# Interface replacements in a nanobody against a SET domain methyltransferase

Target, a SET domain-containing protein-lysine N-methyltransferase from Ignavibacteriota: MKSLDKGWEDKFVIKKSKIKGAGKGVFATKEIKKGEHIGYYTGKAIKAKQLDKEPYISSLFILQITKNHFIYGEGKESNFVSFINHSNKPNAELIVSTRWKTGRIAAIRKIKPGEEIFYNYSDGYWKALEKTPG

Starting nanobody: QVQLVESGGGLVRTGGSLRLSCAASGSRDKALVFKWYRQAPGLQREWIATIYTGGFIVYASSVEGRFTGSRENEETVYLYLNNLEPEDTAVYYCEVTIVDTGETYWGQGTQVTVSS

Co-folded model of the target and the binder:
């Protein structure tokens, strides 16, 4: 696990998600302020041409950073952030830095202890489509 | 419960084009990954493309450059089949997976027939 989010267990816990059938999710154990950093999405960096081969083609844990830079969010190099589930009414957001080739999650509002953390997995894609009229 | 409906198949001459669509009803508020497959009679099902939640698309080498996927919205994807050849004749299937649960659903398939 990367040292970037060392001590994350002080504010978060992985347990059964409130989403039926989703298995585990990430919950706040302390108050998280609006704008507060939650964690980096970590994993092995891969290129687009690797996505048509195992183990990546079968994985649901692929985060796109650029057209040719992806993070494989399973296995040894992954962390708790890959357990954060999707919502169309999220309390957190994904922030991508193409310069630093990172994805991180930050709160978009105050999150109370006991709340499950969610972000929208596809929000950035649809916003780009709205800016490209046909 | 998610249900898939594929459409857009048909009969087309060699060199022609078709647009297939896949609509995943009942998937509101879910993050979805779509895959396209095809299966010709007597052959194993062949993966063609994956359309991820972020909108990026990965293609099988057999169709890269000729087939183009797109995602209209969270619940609907297309597959554009260009420069079709008789060897592309198959039933084309859409698969959708709910990322958070891993639950996977399949459509009934849509027939594509390419005549010489």
């Amino acid at each position: 696990m990367k040292s970037l989010d060392k001590g994350w267990e002080d504010k978060f816990v992985i347990k059964k998600s409130k989403i039926k059938g989703a298995g585990k999710g990430v919950f706040a154990t302390k108050e998280i302020k609006k704008g507060e950093h939650i964690g980096y999405y970590t994993g092995k960096a891969i290129k687009a041409k690797q996505l048509d081969k195992e183990p990546y083609i079968s994985s649901l844990f692929i985060l796109q950073i650029t057209k040719n830079h992806f993070i494989y969010g399973e296995g040894k190099e992954s962390n708790f952030v890959s357990f954060i589930n999707h919502s169309n009414k999220p309390n957190a957001e994904l922030i991508v830095s193409t310069r630093w080739k990172t994805g991180r999650i930050a709160a978009i509002r105050k999150i109370k202890p006991g709340e499950e953390i969610f972000y929208n997995y596809s929000d950035g894609y649809w916003k780009a489509l709205e800016k490209t009229p046909g | 419960q998610v249900q898939l409906v594929e459409s857009g198949g048909g009969l087309v001459r060699t060199g022609g084009s078709l647009r297939l669509s896949c609509a995943a009803s009942g998937s509101r508020d879910k993050a979805l990954v779509f895959k396209w497959y095809r299966q010709a009679p007597g052959l194993q099902r062949e993966w063609i493309a994956t359309i991820y939640t972020g909108g990026f698309i990965v293609y099988a080498s057999s169709v890269e450059g000729r087939f183009t996927g797109s995602r209209e919205n969270e619940e609907t994807v297309y597959l554009y089949l260009n420069n079709l050849e008789p060897e592309d004749t198959a039933v084309y299937y859409c698969e959708v997976t709910i990322v958070d649960t891993g639950e996977t659903y399949w459509g009934q398939g849509t027939q594509v027939t390419v005549s010489s």

At one end of the site, the binder's CDR2 and framework Trp47 meet a largely hydrophobic surface around target Leu51, Ile57, Ile62 and Phe70. At the other, CDR1 and CDR3 meet target loops bearing Leu60, His86, Asn88 and Tyr121. Numbering is sequential along each chain, not by antibody convention.

All structures and binding effects described here are computed, not measured. Each mutant derives from the current lead, initially the starting nanobody.

## 1. G55F/T101L

Binder Gly55 grazes target Tyr125, and binder Thr101 rests on target Gly21. With G55F/T101L, the modelled complex seems about as tightly bound, so the current lead stays. The leucine adds target Ala22, the phenylalanine only skims the surface, and gains and losses elsewhere may cancel.

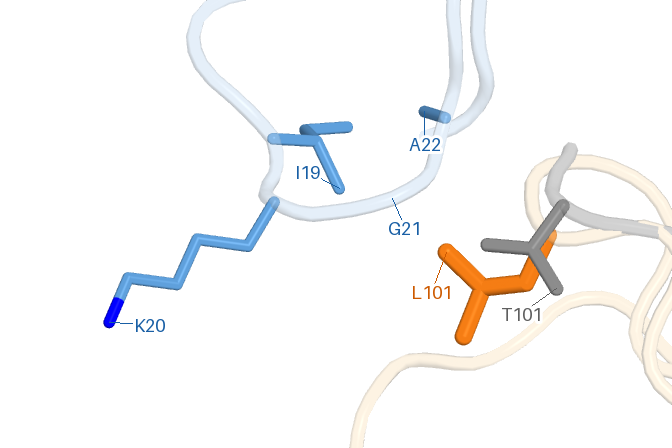
T101L beside target Gly21 and Ala22, with the old side chain gray, the new one orange and target residues blue. Here and below, any dashes link polar atoms that lie close in one sampled model; the text follows the consensus of the predictions, so the two can differ.

## 2. Y52K/G55T

Binder Tyr52 lies against target Ile62, while binder Gly55 makes little contact. Put simply, Y52K/G55T is predicted to make the binder stick far less tightly. No reliable pose emerges. Lysine may suit this spot poorly, or threonine may strain a turn that needs glycine.

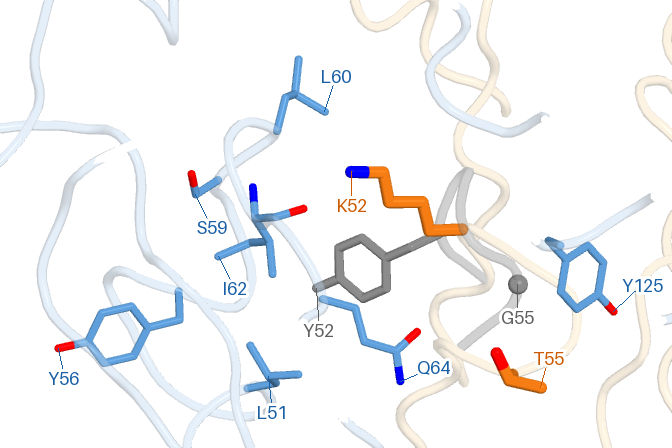
Y52K/G55T laid onto the earlier pose, near target Ile62 and Tyr125.

## 3. G55D/V99T

Binder Gly55 changes along with Val99, which contacts target Tyr121. Our model estimates that G55D/V99T greatly diminishes binding. The binder's placement is uncertain, but a hydroxyl against the aromatic ring or the loss of glycine's flexibility could be costly.

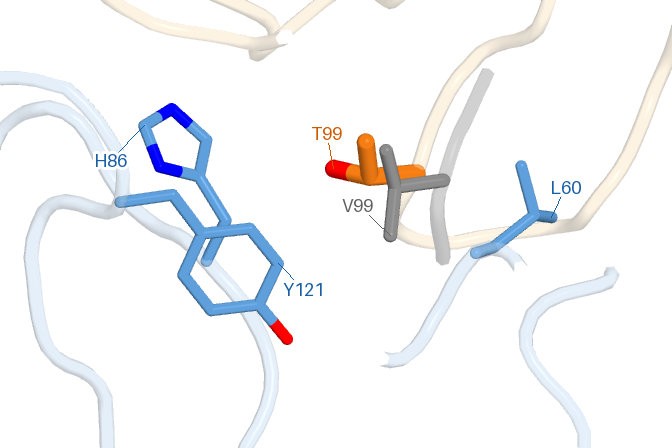
V99T laid onto the earlier pose, near target Leu60, His86 and Tyr121.

## 4. A31V/F56L

Binder Ala31 touches target His86 and Tyr121; binder Phe56 nestles among target Leu51, Ile62, Gln64 and Phe70. With A31V/F56L included, the binder is expected to fall far behind the current lead. It has no dependable pose. Valine may crowd its neighbours, and leucine may underfill the ring's space.

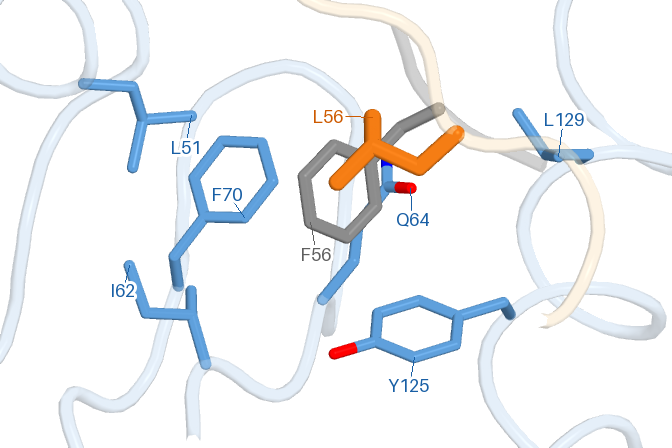
F56L among target Leu51, Ile62, Gln64 and Phe70.

## 5. F56Y/V58P

Binder Phe56 and Val58 share target Leu51, and the valine also touches target Asp52. In predicted binding, F56Y/V58P is severely impaired. Its contacts cannot be assigned. Proline may distort the CDR2 strand, or the added hydroxyl may suit the hydrophobic patch poorly.

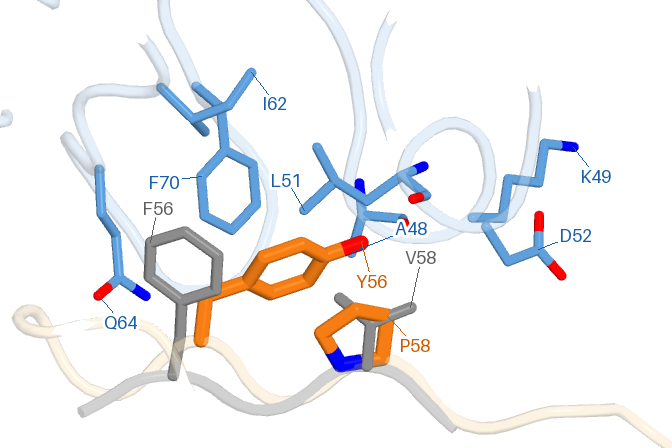
F56Y/V58P laid onto the earlier pose, near target Leu51, Asp52 and Phe70.

## 6. T53V/D100N

Binder Thr53 rests on target Tyr121. Binder Asp100 touches target Asn85 and hydrogen-bonds to target Tyr121 and the His86 backbone. With T53V/D100N, the modelled complex seems more tightly bound, and this mutant becomes the current lead.

The valine contacts target Tyr121 and Ser122. The asparagine leans on target His86 and keeps that backbone bond, although hydrogen bonds to target Tyr121 and, elsewhere, Asn88 disappear. Burying less polar groups may cost less desolvation, but neither replacement is tested alone.

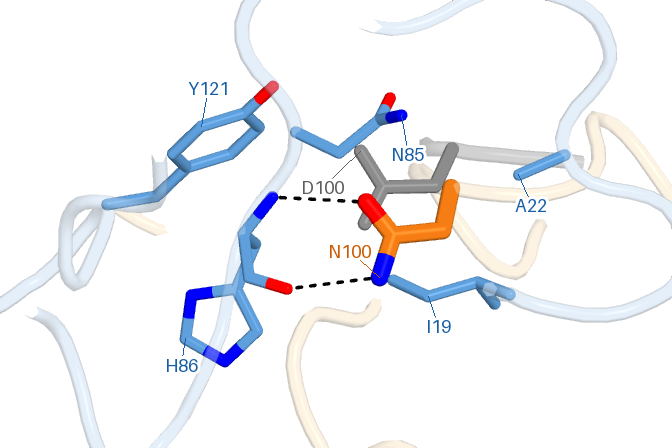
D100N beside target Asn85, His86 and Tyr121.

## 7. K35G/V53F

Binder Lys35 hydrogen-bonds to the target's Ile57 backbone, and binder Val53 sits against target Tyr121 and Ser122. In short, K35G/V53F gives a far weaker predicted grip. The pose is unresolved, but glycine cannot supply lysine's bond, and phenylalanine may be too large.

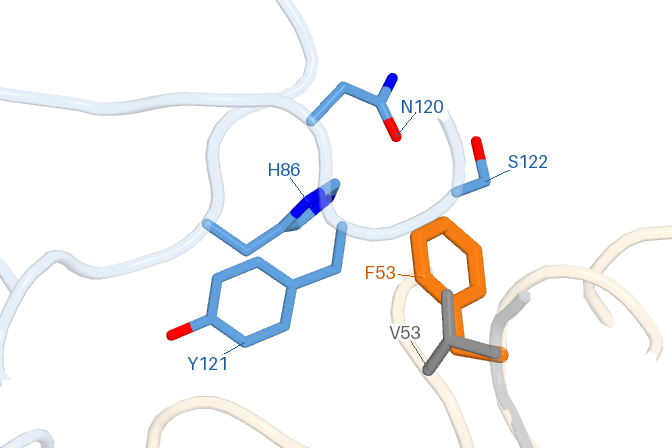
V53F near target Tyr121 and Ser122.

## 8. A31L/Y59N

Binder Ala31 now contacts target His86, and binder Tyr59 brushes target Asp52. Our model estimates that A31L/Y59N sharply reduces binding. No convincing pose results. As in mutant 4, enlarging the alanine may cause crowding, though each case includes a second replacement.

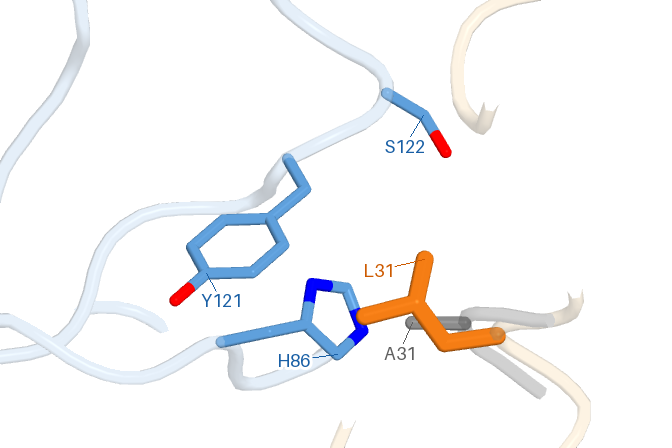
A31L near target His86, Tyr121 and Ser122.

## 9. D29G/Y59E

Binder Asp29 and Tyr59 only graze target His86 and Asp52, respectively. With D29G/Y59E included, the binder is expected to track the current lead closely, and the pair is not kept. The new glycine's backbone hydrogen-bonds to target His86, and binder Ser61 bonds to target Asp52. Greater loop flexibility or repulsion between acids may offset these gains.

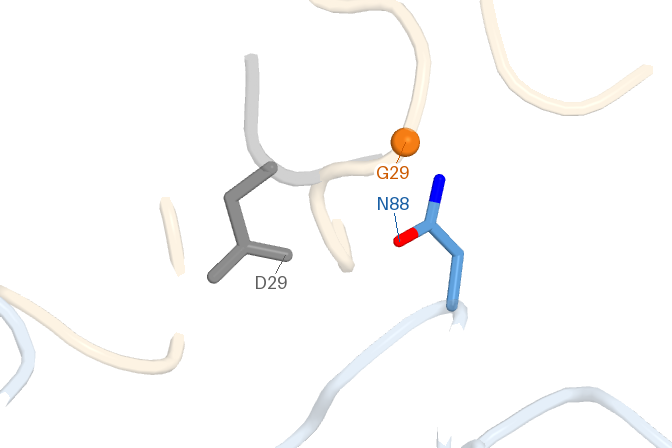
D29G near target Asn88, with the old binder laid onto the new pose.

## 10. T97Y/V99W

In CDR3, binder Thr97 and Val99 press against target Leu60 and Tyr121, respectively. In computed binding, T97Y/V99W is heavily impaired. The binder cannot be placed reliably, plausibly because two large rings do not fit where compact side chains already reach the target.

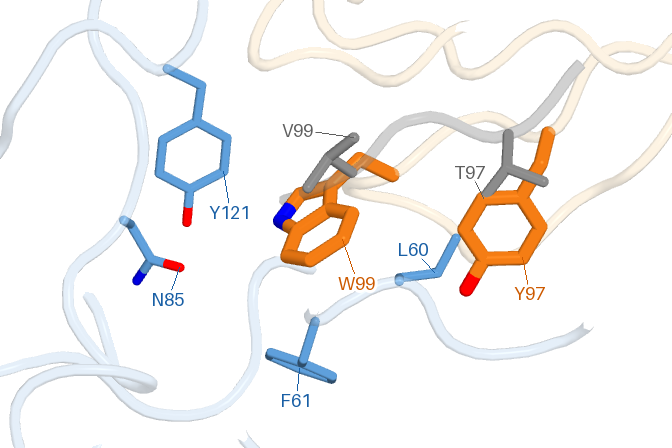
T97Y/V99W near target Leu60, Phe61 and Tyr121.

## 11. V53T/N100Q

Binder Val53 covers target Tyr121 and Ser122, while binder Asn100 bonds to the target's His86 backbone. With V53T/N100Q, the modelled complex seems more loosely bound. The glutamine leaves target His86 for Ala22, and the restored threonine makes a backbone hydrogen bond to target Ser122. The longer amide may overshoot its partner, though losing valine could also matter.

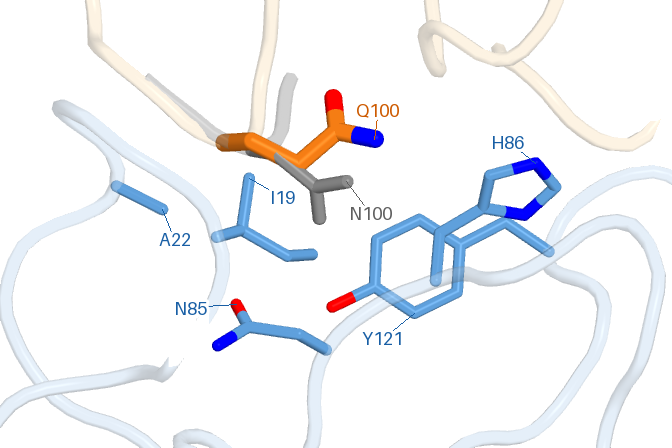
N100Q near target Ala22, Asn85 and His86.

## 12. F56S/V58M

Binder Phe56 here contacts target Ile62, Gln64 and Phe70, and binder Val58 meets target Leu51 and Asp52. Put simply, F56S/V58M is predicted to make the binder hold far less tightly. No trustworthy pose is found. Serine probably leaves the hydrophobic patch uncovered, and methionine's share is unknown.

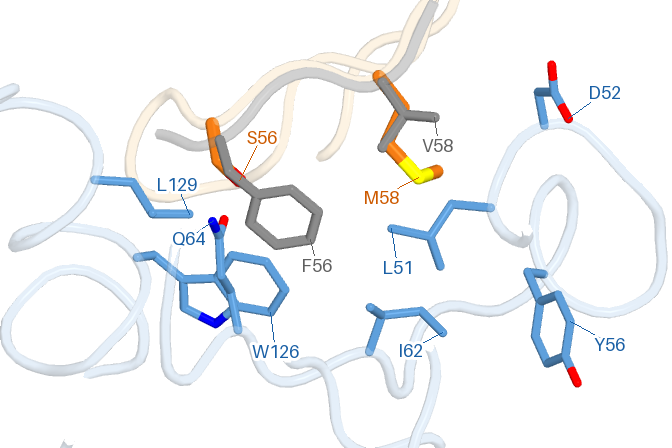
F56S/V58M near target Leu51, Asp52, Ile62 and Gln64.

## 13. Y52R/G54Q

Binder Tyr52 rests on target Ile62, and binder Gly54 scarcely reaches target Tyr121 and Tyr125. Our model estimates that Y52R/G54Q boosts binding, making this mutant the current lead.

The arginine keeps the contact with target Ile62 and hydrogen-bonds to the backbone of target Tyr56 and Ser59. The glutamine lies along target Gln64 and bonds to its backbone, while binder Asp29 regains its bond to target Asn88. Both new side chains plausibly satisfy exposed backbone groups. Arginine's branched tip may bridge partners that lysine in mutant 2 cannot, though the accompanying replacements differ.

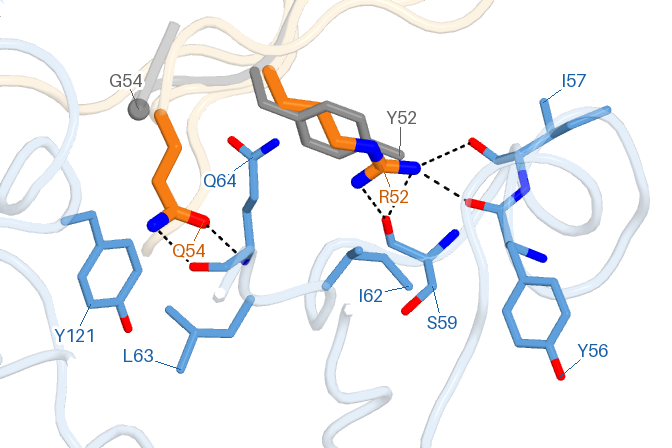
Y52R/G54Q near target Tyr56, Ser59, Ile62 and Gln64.

## 14. V33P/Y59F

Binder Val33 contacts target Leu60, and binder Tyr59 skims target Asp52. With V33P/Y59F included, the binder is expected to underperform the current lead by a wide margin. The proline hardly reaches target Leu60, the new phenylalanine stays peripheral, and binder Phe56 loses target Ile62. Proline may distort CDR1 and shift the wider interface.

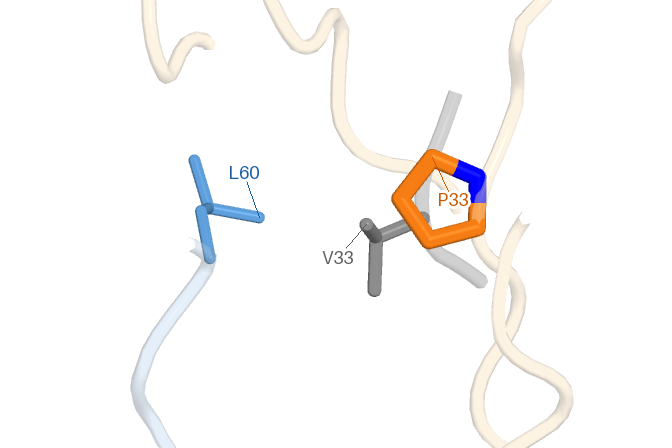
V33P beside target Leu60.

## 15. D29Q/K30L

Binder Asp29 hydrogen-bonds to target Asn88, and binder Lys30 brushes target His86 and Asn88. In predicted binding, D29Q/K30L is impaired. The glutamine touches target Asn88 without the bond, and the leucine finds little to cover. That bond may matter in this background; mutant 9 removes the aspartate from a lead that lacks the bond.

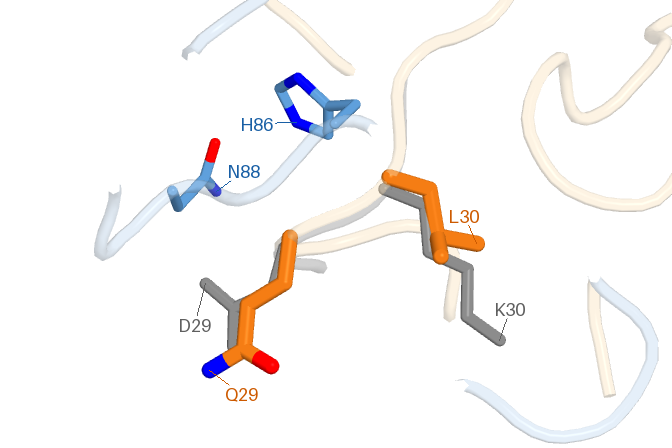
D29Q/K30L near target His86 and Asn88.

## 16. F56Y/N100D

Binder Phe56 occupies the hydrophobic patch, and binder Asn100 contacts target Asn85 and His86. With F56Y/N100D, the modelled complex seems more loosely bound. The tyrosine keeps the ring's contacts and the aspartate bonds to target His86 and Tyr121, but binder Asp29 and Lys35 lose their hydrogen bonds. Burying a hydroxyl and a charge may be costly. The retained pose hints that proline is the larger problem in mutant 5.

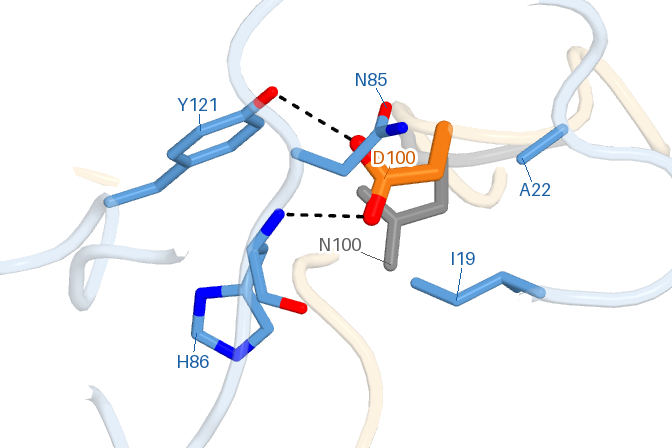
N100D beside target Asn85, His86 and Tyr121.

## The final design and what the target favors

The best design combines T53V/D100N with Y52R/G54Q. Its interface is confidently modelled, and its predicted binding is far better than that of the starting nanobody.

Final sequence: QVQLVESGGGLVRTGGSLRLSCAASGSRDKALVFKWYRQAPGLQREWIATIRVQGFIVYASSVEGRFTGSRENEETVYLYLNNLEPEDTAVYYCEVTIVNTGETYWGQGTQVTVSS

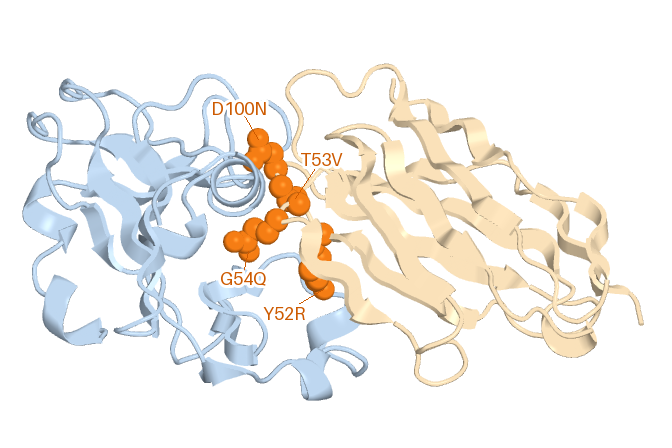
The final complex, with the target pale blue, the binder pale orange and the replaced side chains as orange spheres.

Because replacements come in pairs, preferences at single positions are inferences. In the binder's CDR2, the predictions favor Phe56 and Val58 on the hydrophobic patch, Val53 against target Tyr121, and long hydrogen-bonding side chains, Arg52 and Gln54, that reach the target's backbone. Binder Lys35 and a short, neutral Asn100 also engage target backbone, while binder Asp29 bonds to target Asn88.

Against target Leu60, His86 and Tyr121, the predictions favor compact binder residues: Ala31, Val33, Thr97 and Val99. They disfavor added bulk at binder positions 31, 53, 97 and 99, proline at 33 or 58, and loss of the ring at 56. No mutant involving the peripheral binder positions 55 or 59 brings a predicted gain.